# Nanobody substitutions against a Methanobrevibacter FMN reductase-like protein

The target was an NADPH-dependent FMN reductase-like domain-containing protein from Methanobrevibacter.

Target sequence: MFTYILNMSKYIIVTGSPRVGANSDAIAEFIKESLGTNDVEIWNIYEKDYTYCHADNACKELGHCSIDDDATDLVADLKEADGAFLISPIYFGRLPGPVYTIIDRFYGVFNPAKGLDVPSPDKKIGFVLTMGGDEEAVKNAEPVAAQAGFAFSVVGFGASDSVILGGNNDPTAFANSDEEQAKVKTLVDWML

Starting nanobody, numbered sequentially: QVQLQESGGGLVQAGGSLRLSCAASGSISSFQRIGWYRQAPGKQRELVAVILLGEPIYADSVKGRFTISRDNAKNTVYLQMDSLRPEDTAVYYCNALKVEGSLRAYWGQGTQVTVSS

Folding the sequences together gives this model.
Amino acid sequence: MFTYILNMSKYIIVTGSPRVGANSDAIAEFIKESLGTNDVEIWNIYEKDYTYCHADNACKELGHCSIDDDATDLVADLKEADGAFLISPIYFGRLPGPVYTIIDRFYGVFNPAKGLDVPSPDKKIGFVLTMGGDEEAVKNAEPVAAQAGFAFSVVGFGASDSVILGGNNDPTAFANSDEEQAKVKTLVDWML
Amino acid sequence: QVQLQESGGGLVQAGGSLRLSCAASGSISSFQRIGWYRQAPGKQRELVAVILLGEPIYADSVKGRFTISRDNAKNTVYLQMDSLRPEDTAVYYCNALKVEGSLRAYWGQGTQVTVSS
């Protein structure tokens, strides 16, 4: 009798909100449930121990970052993942500082001289961004997602897409919004 | 949707030269990264040469032997390969990254380069 080996895709959900129990947690759980039986890790950047890139370029000789912290593990996990999501508020028309600190750590695997990872259109990064404001404010956030998407290509992502949700301080807002849940579900369907 | 089509591959003796072309269906001046990757049998795909944000970058294994260039008017990227070695034998792929609201990676179908000793 043949035994099936189930291939499960690996997904990482990175959350970039400092508030515990906030909408970002509800969004992360909704995405995890929508990904079904796949292997999903939720990684909250505010609950981890890491530092900014030291810009010492040791990685160019080593082939990996010389710093060994939680960001080093996340970058390695992102390289091996089949897909990822970033859930983050937009502050002042940009991602929060800790999110950019993580993105700067991608420099540790950026090494064209030694064969940079190849961006694949099948390896996707989805952005769920929360912000307030009118339609013009939302338009101004689109370049933020695009810039972050380009940075993720360093760890092998070849496609990105995004949804923008309202900037709501009510921690139950996402859980009570069929419309926002449908937007996020569409992003998950695109991922799969 | 961007289409990329490679041409110029073939069989060549060691020490010889080939020029690969990658024709794009849209403007290449808008790509954040465009260039060449290769994959030998049983090996992972690896970067050969790219133009990243306008700057040519080479893998150490080809630096000084290969030259990447582009012609924006023809929407074509070239890889001039000189002093070819048997270890350069691979399928060569054109790749582009375009960011227009979202990141998209595009790949050509590849062209075989075989370097005989």

All structures and binding outcomes here were computer predictions, not measurements.

## L97Y and G101Y

In a word, the prediction for L97Y with G101Y was "worse", and by a lot. In the parent's CDR3, Leu97 rested against target Pro119, while Gly101 skimmed target Glu142 and Ala146. The mutant had no reliable docking arrangement. Either new ring might have crowded the interface, but their effects could not be separated.

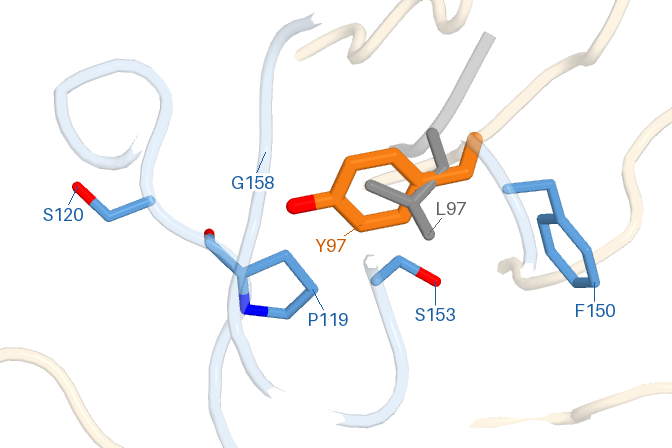
L97Y near target Pro119 and Phe150, with the old side chain gray, the new one orange and target residues blue. These views use one predicted model apiece and draw its polar contacts as dashes; some don't hold up in repeat predictions, and the text doesn't count them.

## R33Y

After R33Y, the binder showed a large predicted loss in affinity relative to the parent. Arg33 in CDR1 had lain against target Pro119, whereas tyrosine only grazed target Leu116 and Phe150. Binder Leu53 also lost its contact with Phe150, suggesting that the rigid ring disturbed nearby packing.

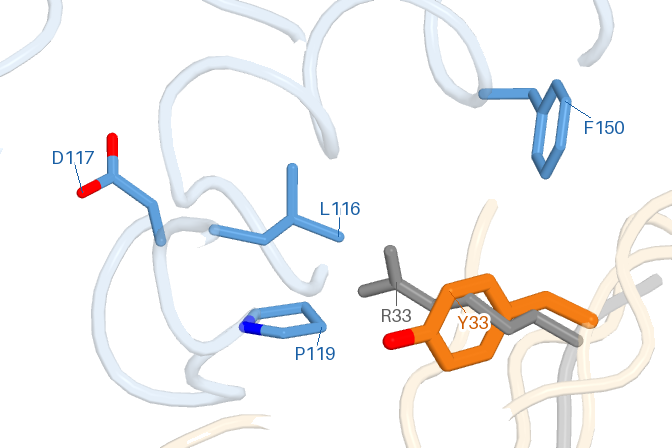
R33Y with target Leu116, Asp117, Pro119 and Phe150.

## A59D

With A59D in place, the modelled target was engaged far less well than by the parent. Ala59 in CDR2 sat at the edge of target Pro112 and Ala113, and aspartate brushed Ala113 and Lys114 instead. The binder's neighboring Asp60 lost both its packing and its backbone hydrogen bond with Ala113. Perhaps adjacent negative charges unsettled this stretch.

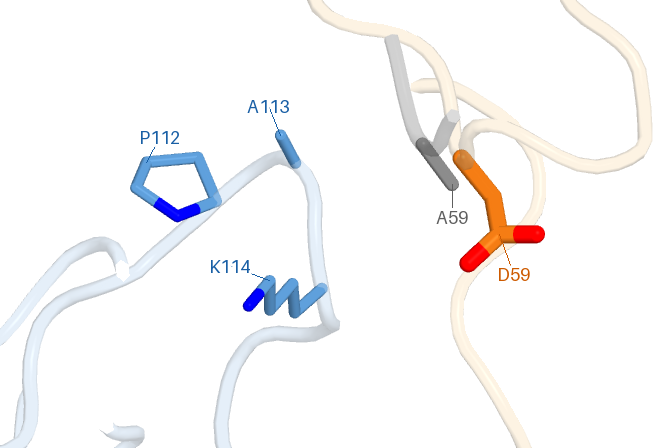
A59D beside target Pro112, Ala113 and Lys114.

## R33N and L52I

One would have expected the R33N/L52I mutant to bind much more weakly than the parent. Binder Arg33 had contacted target Pro119, and Leu52 in CDR2 had met target Phe110. Shortening the first and moving the branch point of the second left no trustworthy complex to explain the loss.

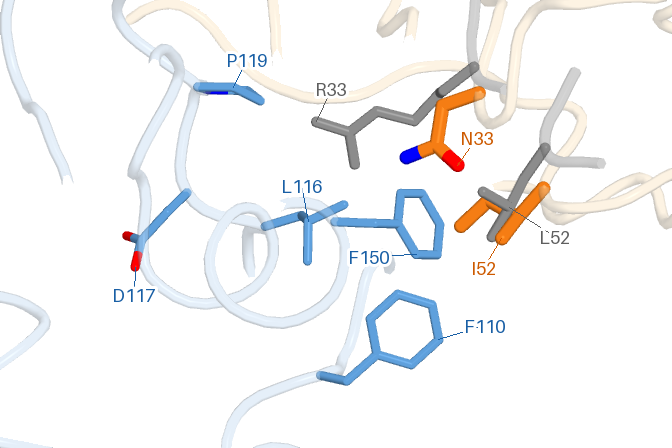
R33N and L52I with target Phe110, Pro119 and Phe150.

## G101A

The one-word forecast for G101A was "worse", again by a wide margin. Like glycine, alanine at this CDR3 position only skimmed target Glu142 and Ala146, so contacts did not explain the drop. The loop may have needed a backbone shape that glycine adopts most easily.

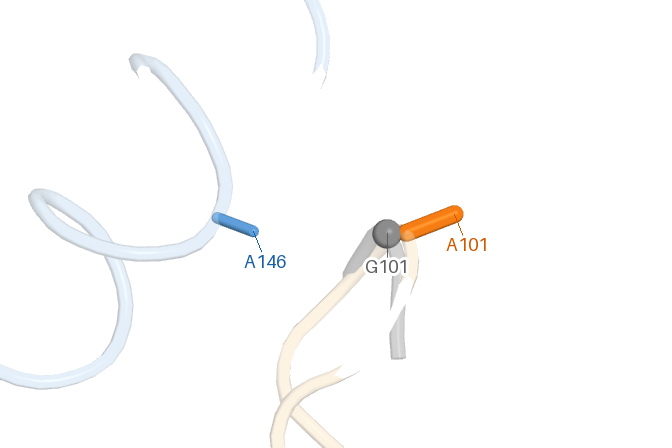
G101A next to target Ala146.

## I57M and E100D

After I57M and E100D, predicted affinity rose above the parent's. Ile57 in CDR2 had touched target Pro112, and the longer, flexible methionine reached target Phe110 as well. Neither acid at CDR3 position 100 made a lasting contact. The added hydrophobic packing was a plausible cause, though neither substitution was tested alone. Both went into the new parent.

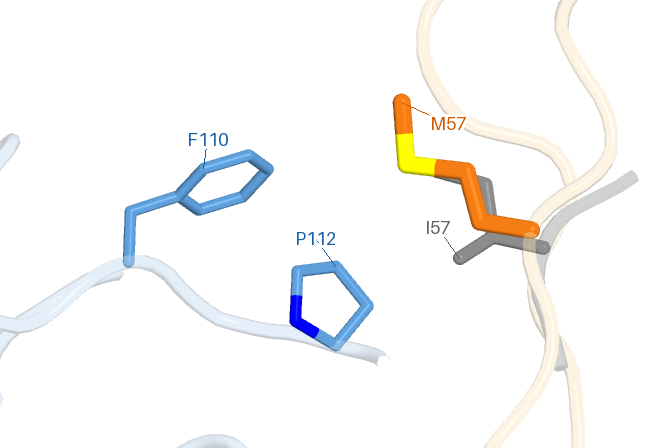
I57M with target Phe110 and Pro112.

## R33N, L52V, L53I and L97Y

With R33N, L52V, L53I and L97Y in place, predicted engagement fell far below the parent's. Binder Arg33 and Leu97 had met target Pro119, Leu52 had met target Phe110, and all three leucines had pressed against target Phe150. No dependable binding arrangement emerged. Reshaping so much hydrophobic packing may have been too disruptive, but no single substitution could be blamed.

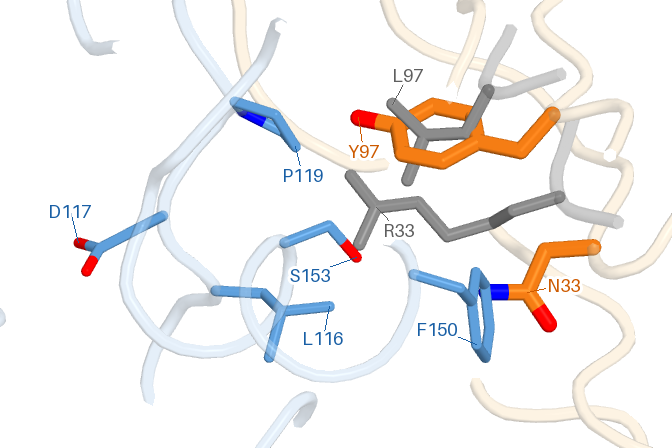
L97Y and R33N around target Pro119 and Phe150.

## A105L

The A105L mutant was expected to bind more weakly than the parent. Ala105 in CDR3 lay against target Pro119 and Gly158 and formed a backbone hydrogen bond with Gly158. Leucine added target Ser120 and Pro121 but lost that bond.

The binder's Tyr37 and Trp107 also lost hydrogen bonds to the backbones of target Asp117 and Pro119, respectively, and its Leu97 came off Pro119. Leucine was probably long enough to wedge the surfaces apart.

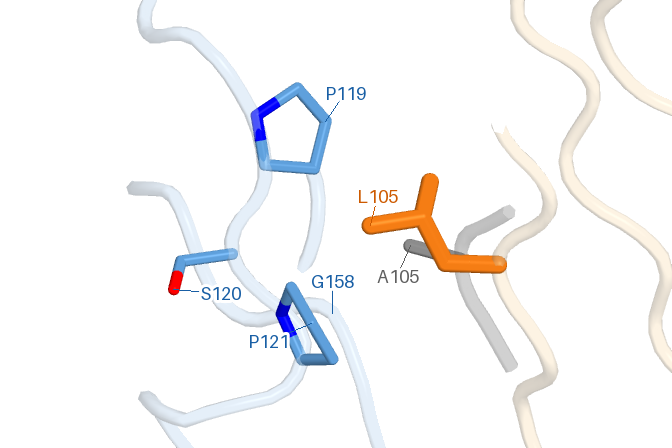
A105L among target Pro119, Ser120, Pro121 and Gly158.

## L52Y and V99P

"Neutral" summed up the prediction for L52Y with V99P. Binder Tyr52 kept leucine's contacts with target Phe110 and Phe150, while proline in CDR3 gave up Val99's hold on target Ala146 and Phe150. Meanwhile, binder Arg33 gained packing with target Leu116 and Phe150 and a hydrogen bond to the backbone of target Asp117. Gains and losses may have cancelled, and the parent was kept.

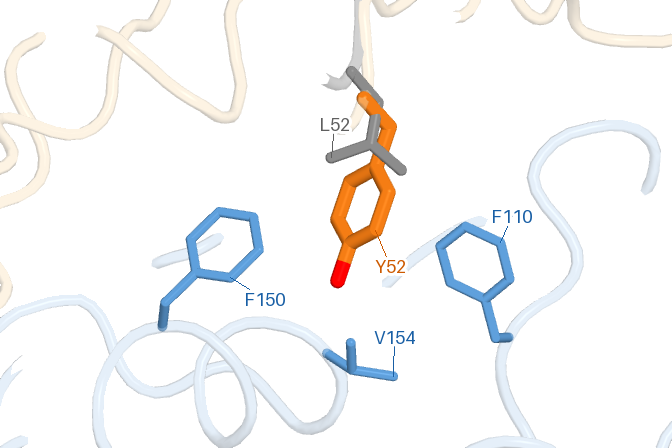
L52Y with target Phe110, Phe150 and Val154.

## N95S and L97G

After N95S and L97G, computed affinity dropped far below the parent's, with no reliable complex. In CDR3, Asn95 had only brushed target Pro119, whereas Leu97 had bridged Pro119 and target Phe150. Removing that hydrophobic bridge seemed the likelier cause, although serine could have contributed.

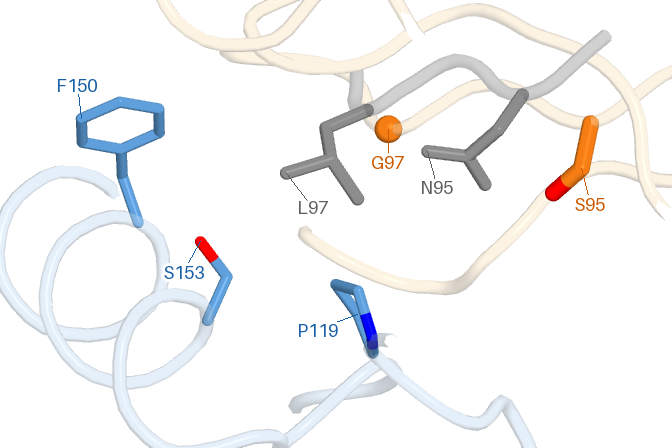
L97G and N95S near target Pro119, Phe150 and Ser153.

## A105V

With A105V in place, the target was predicted to be engaged better than by the parent. Like leucine, valine extended this binder position's packing from target Pro119 and Gly158 to Ser120 and Pro121, but it preserved the backbone hydrogen bond with Gly158. Its compact, strand-friendly shape apparently filled the space without displacing the backbone. Although binder Arg33 lost its packing against Pro119, this mutant became the parent.

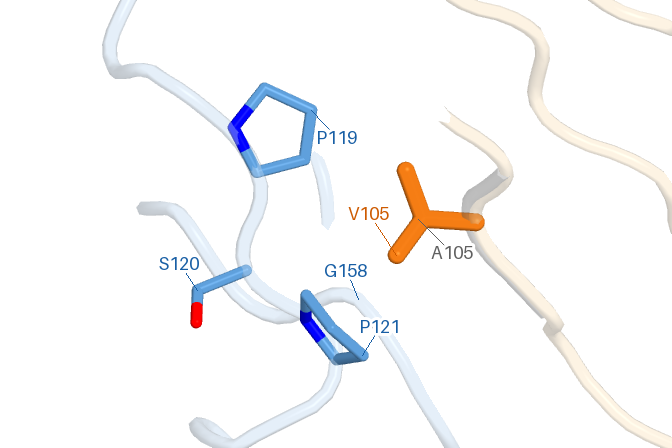
A105V among target Pro119, Ser120, Pro121 and Gly158.

## L52I

One would have expected the L52I mutant to bind about as tightly as the parent, and it was not retained. Isoleucine kept this CDR2 position's contact with target Phe110 but lost target Phe150, which seemed dispensable here. That cast suspicion on R33N in the earlier R33N/L52I pair, although the parent had since changed.

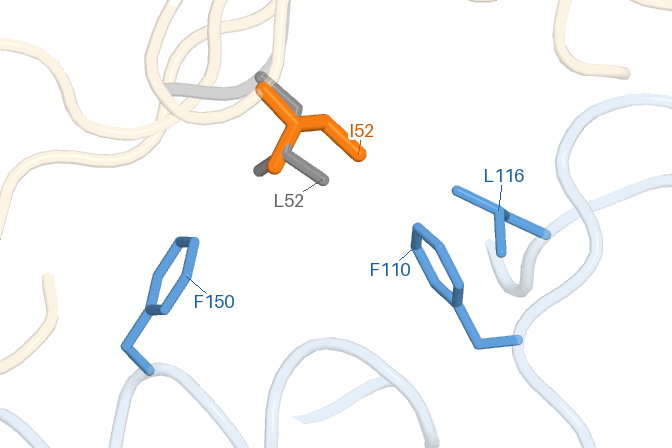
L52I with target Phe110, Leu116 and Phe150.

## L103T

In a word, L103T was predicted to be "worse", and heavily so. Leu103 in CDR3 covered target Gly149, Phe150, Gly158 and Ala159 while its backbone hydrogen-bonded to target Ser160. Threonine kept that bonding and added a hydrogen bond to Ser160, but packed only against Ala159 and Ser160.

Elsewhere in the binder, Ser102 gained a hydrogen bond to target Asp161, Leu97 shifted from target Pro119 to Ser153, and Val105 and Trp107 lost packing with target Ser120 and Pro119, respectively. Extra polar contacts apparently could not replace hydrophobic coverage.

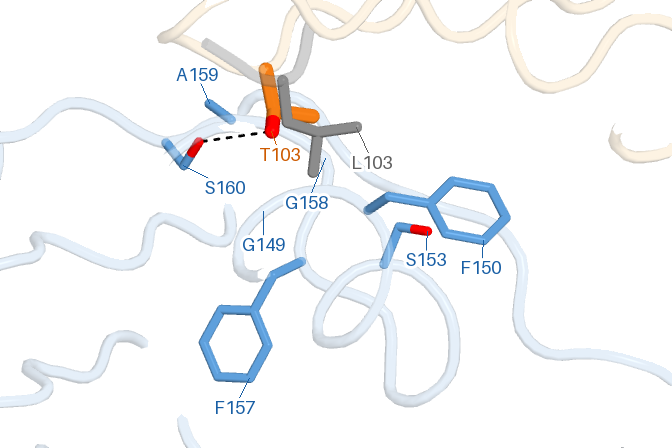
L103T with target Gly149, Phe150, Gly158, Ala159 and Ser160.

## R33Q, P56L, A59V and S102G

After R33Q, P56L, A59V and S102G, the binder showed a predicted gain in affinity over the parent, and all four were carried forward. Binder Gln33 gave up arginine's by now marginal contacts, position 56 in CDR2 still made no steady contact, and Gly102 in CDR3 skimmed target Ala146 and Ser160 as serine had.

Binder Val59 extended alanine's light touch on target Pro112 and Ala113 to Lys114 and Gly115, and framework Leu47 gained packing against Gly115. However, binder Tyr37 lost its hydrogen bond to target Asp117, and binder Leu52 lost target Phe150. An uncharged valine may have suited this loop where aspartate had not, but the contacts did not clearly explain the gain, and no substitution was isolated.

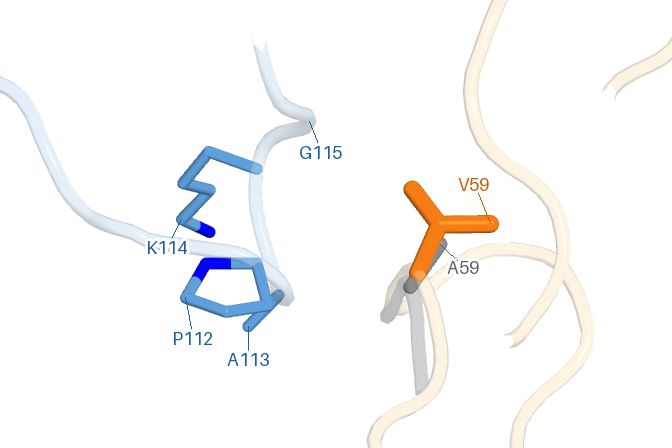
A59V beside target Pro112, Ala113, Lys114 and Gly115.

## L103V

With L103V in place, modelled engagement was poorer than the parent's. Valine kept the binder's backbone bonding to target Ser160 and its packing against target Gly149, Phe150 and Ala159. It picked up packing with Ser160 but no longer reached target Ser153 or Gly158, and binder Tyr37 regaining its hydrogen bond to target Asp117 did not compensate. Valine's milder penalty than threonine's, albeit in a different parent, suggested that both greasiness and length mattered.

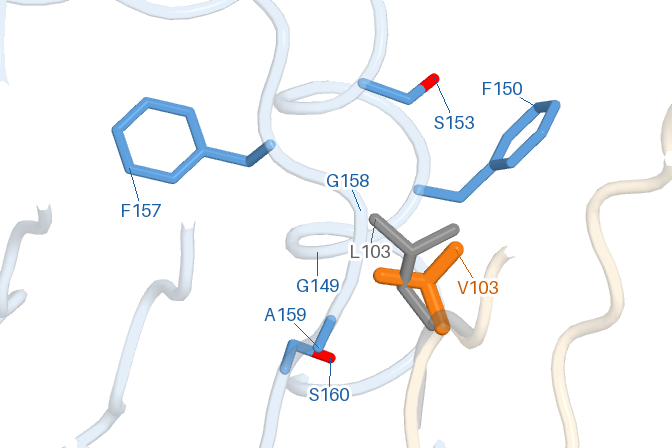
L103V with target Phe150, Ser153, Gly158 and Ser160.

## The final design

The best design carried R33Q, P56L, I57M, A59V, E100D, S102G and A105V. It was predicted to bind far better than the starting nanobody, with a confidently modelled interface.

Final sequence: QVQLQESGGGLVQAGGSLRLSCAASGSISSFQQIGWYRQAPGKQRELVAVILLGELMYVDSVKGRFTISRDNAKNTVYLQMDSLRPEDTAVYYCNALKVDGGLRVYWGQGTQVTVSS

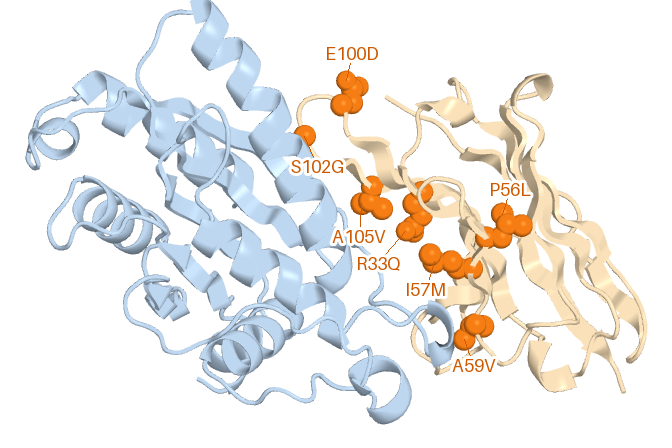
The final complex, with the target pale blue, the binder pale orange and side chains that differ from the start as orange spheres.

## What this target wants

The predictions favored hydrophobic packing held in register by backbone hydrogen bonds. In CDR3, that meant a long, nonpolar Leu103 over target Phe150 and its neighbors, a compact Val105 beside target Pro119 to Pro121, and intact backbone bonds to target Gly158 and Ser160. Binder Leu97 bridged Pro119 and Phe150, and every mutant replacing it fared badly, though always alongside other substitutions.

Around the target's Phe110 to Pro119 stretch, the favored design placed Met57 against Phe110 and Pro112, while position 52 appeared to tolerate several large hydrophobic side chains. Framework Tyr37, Arg45, Leu47 and Trp107 supplied further packing, and binder Asp60 made a backbone hydrogen bond with target Ala113 and a salt bridge with target Lys114.

The predictions favored keeping the binder's Gly101 and a small, uncharged residue at 59. They argued against tyrosine at 33, aspartate at 59, shorter or polar side chains at 103, and anything as long as leucine at 105.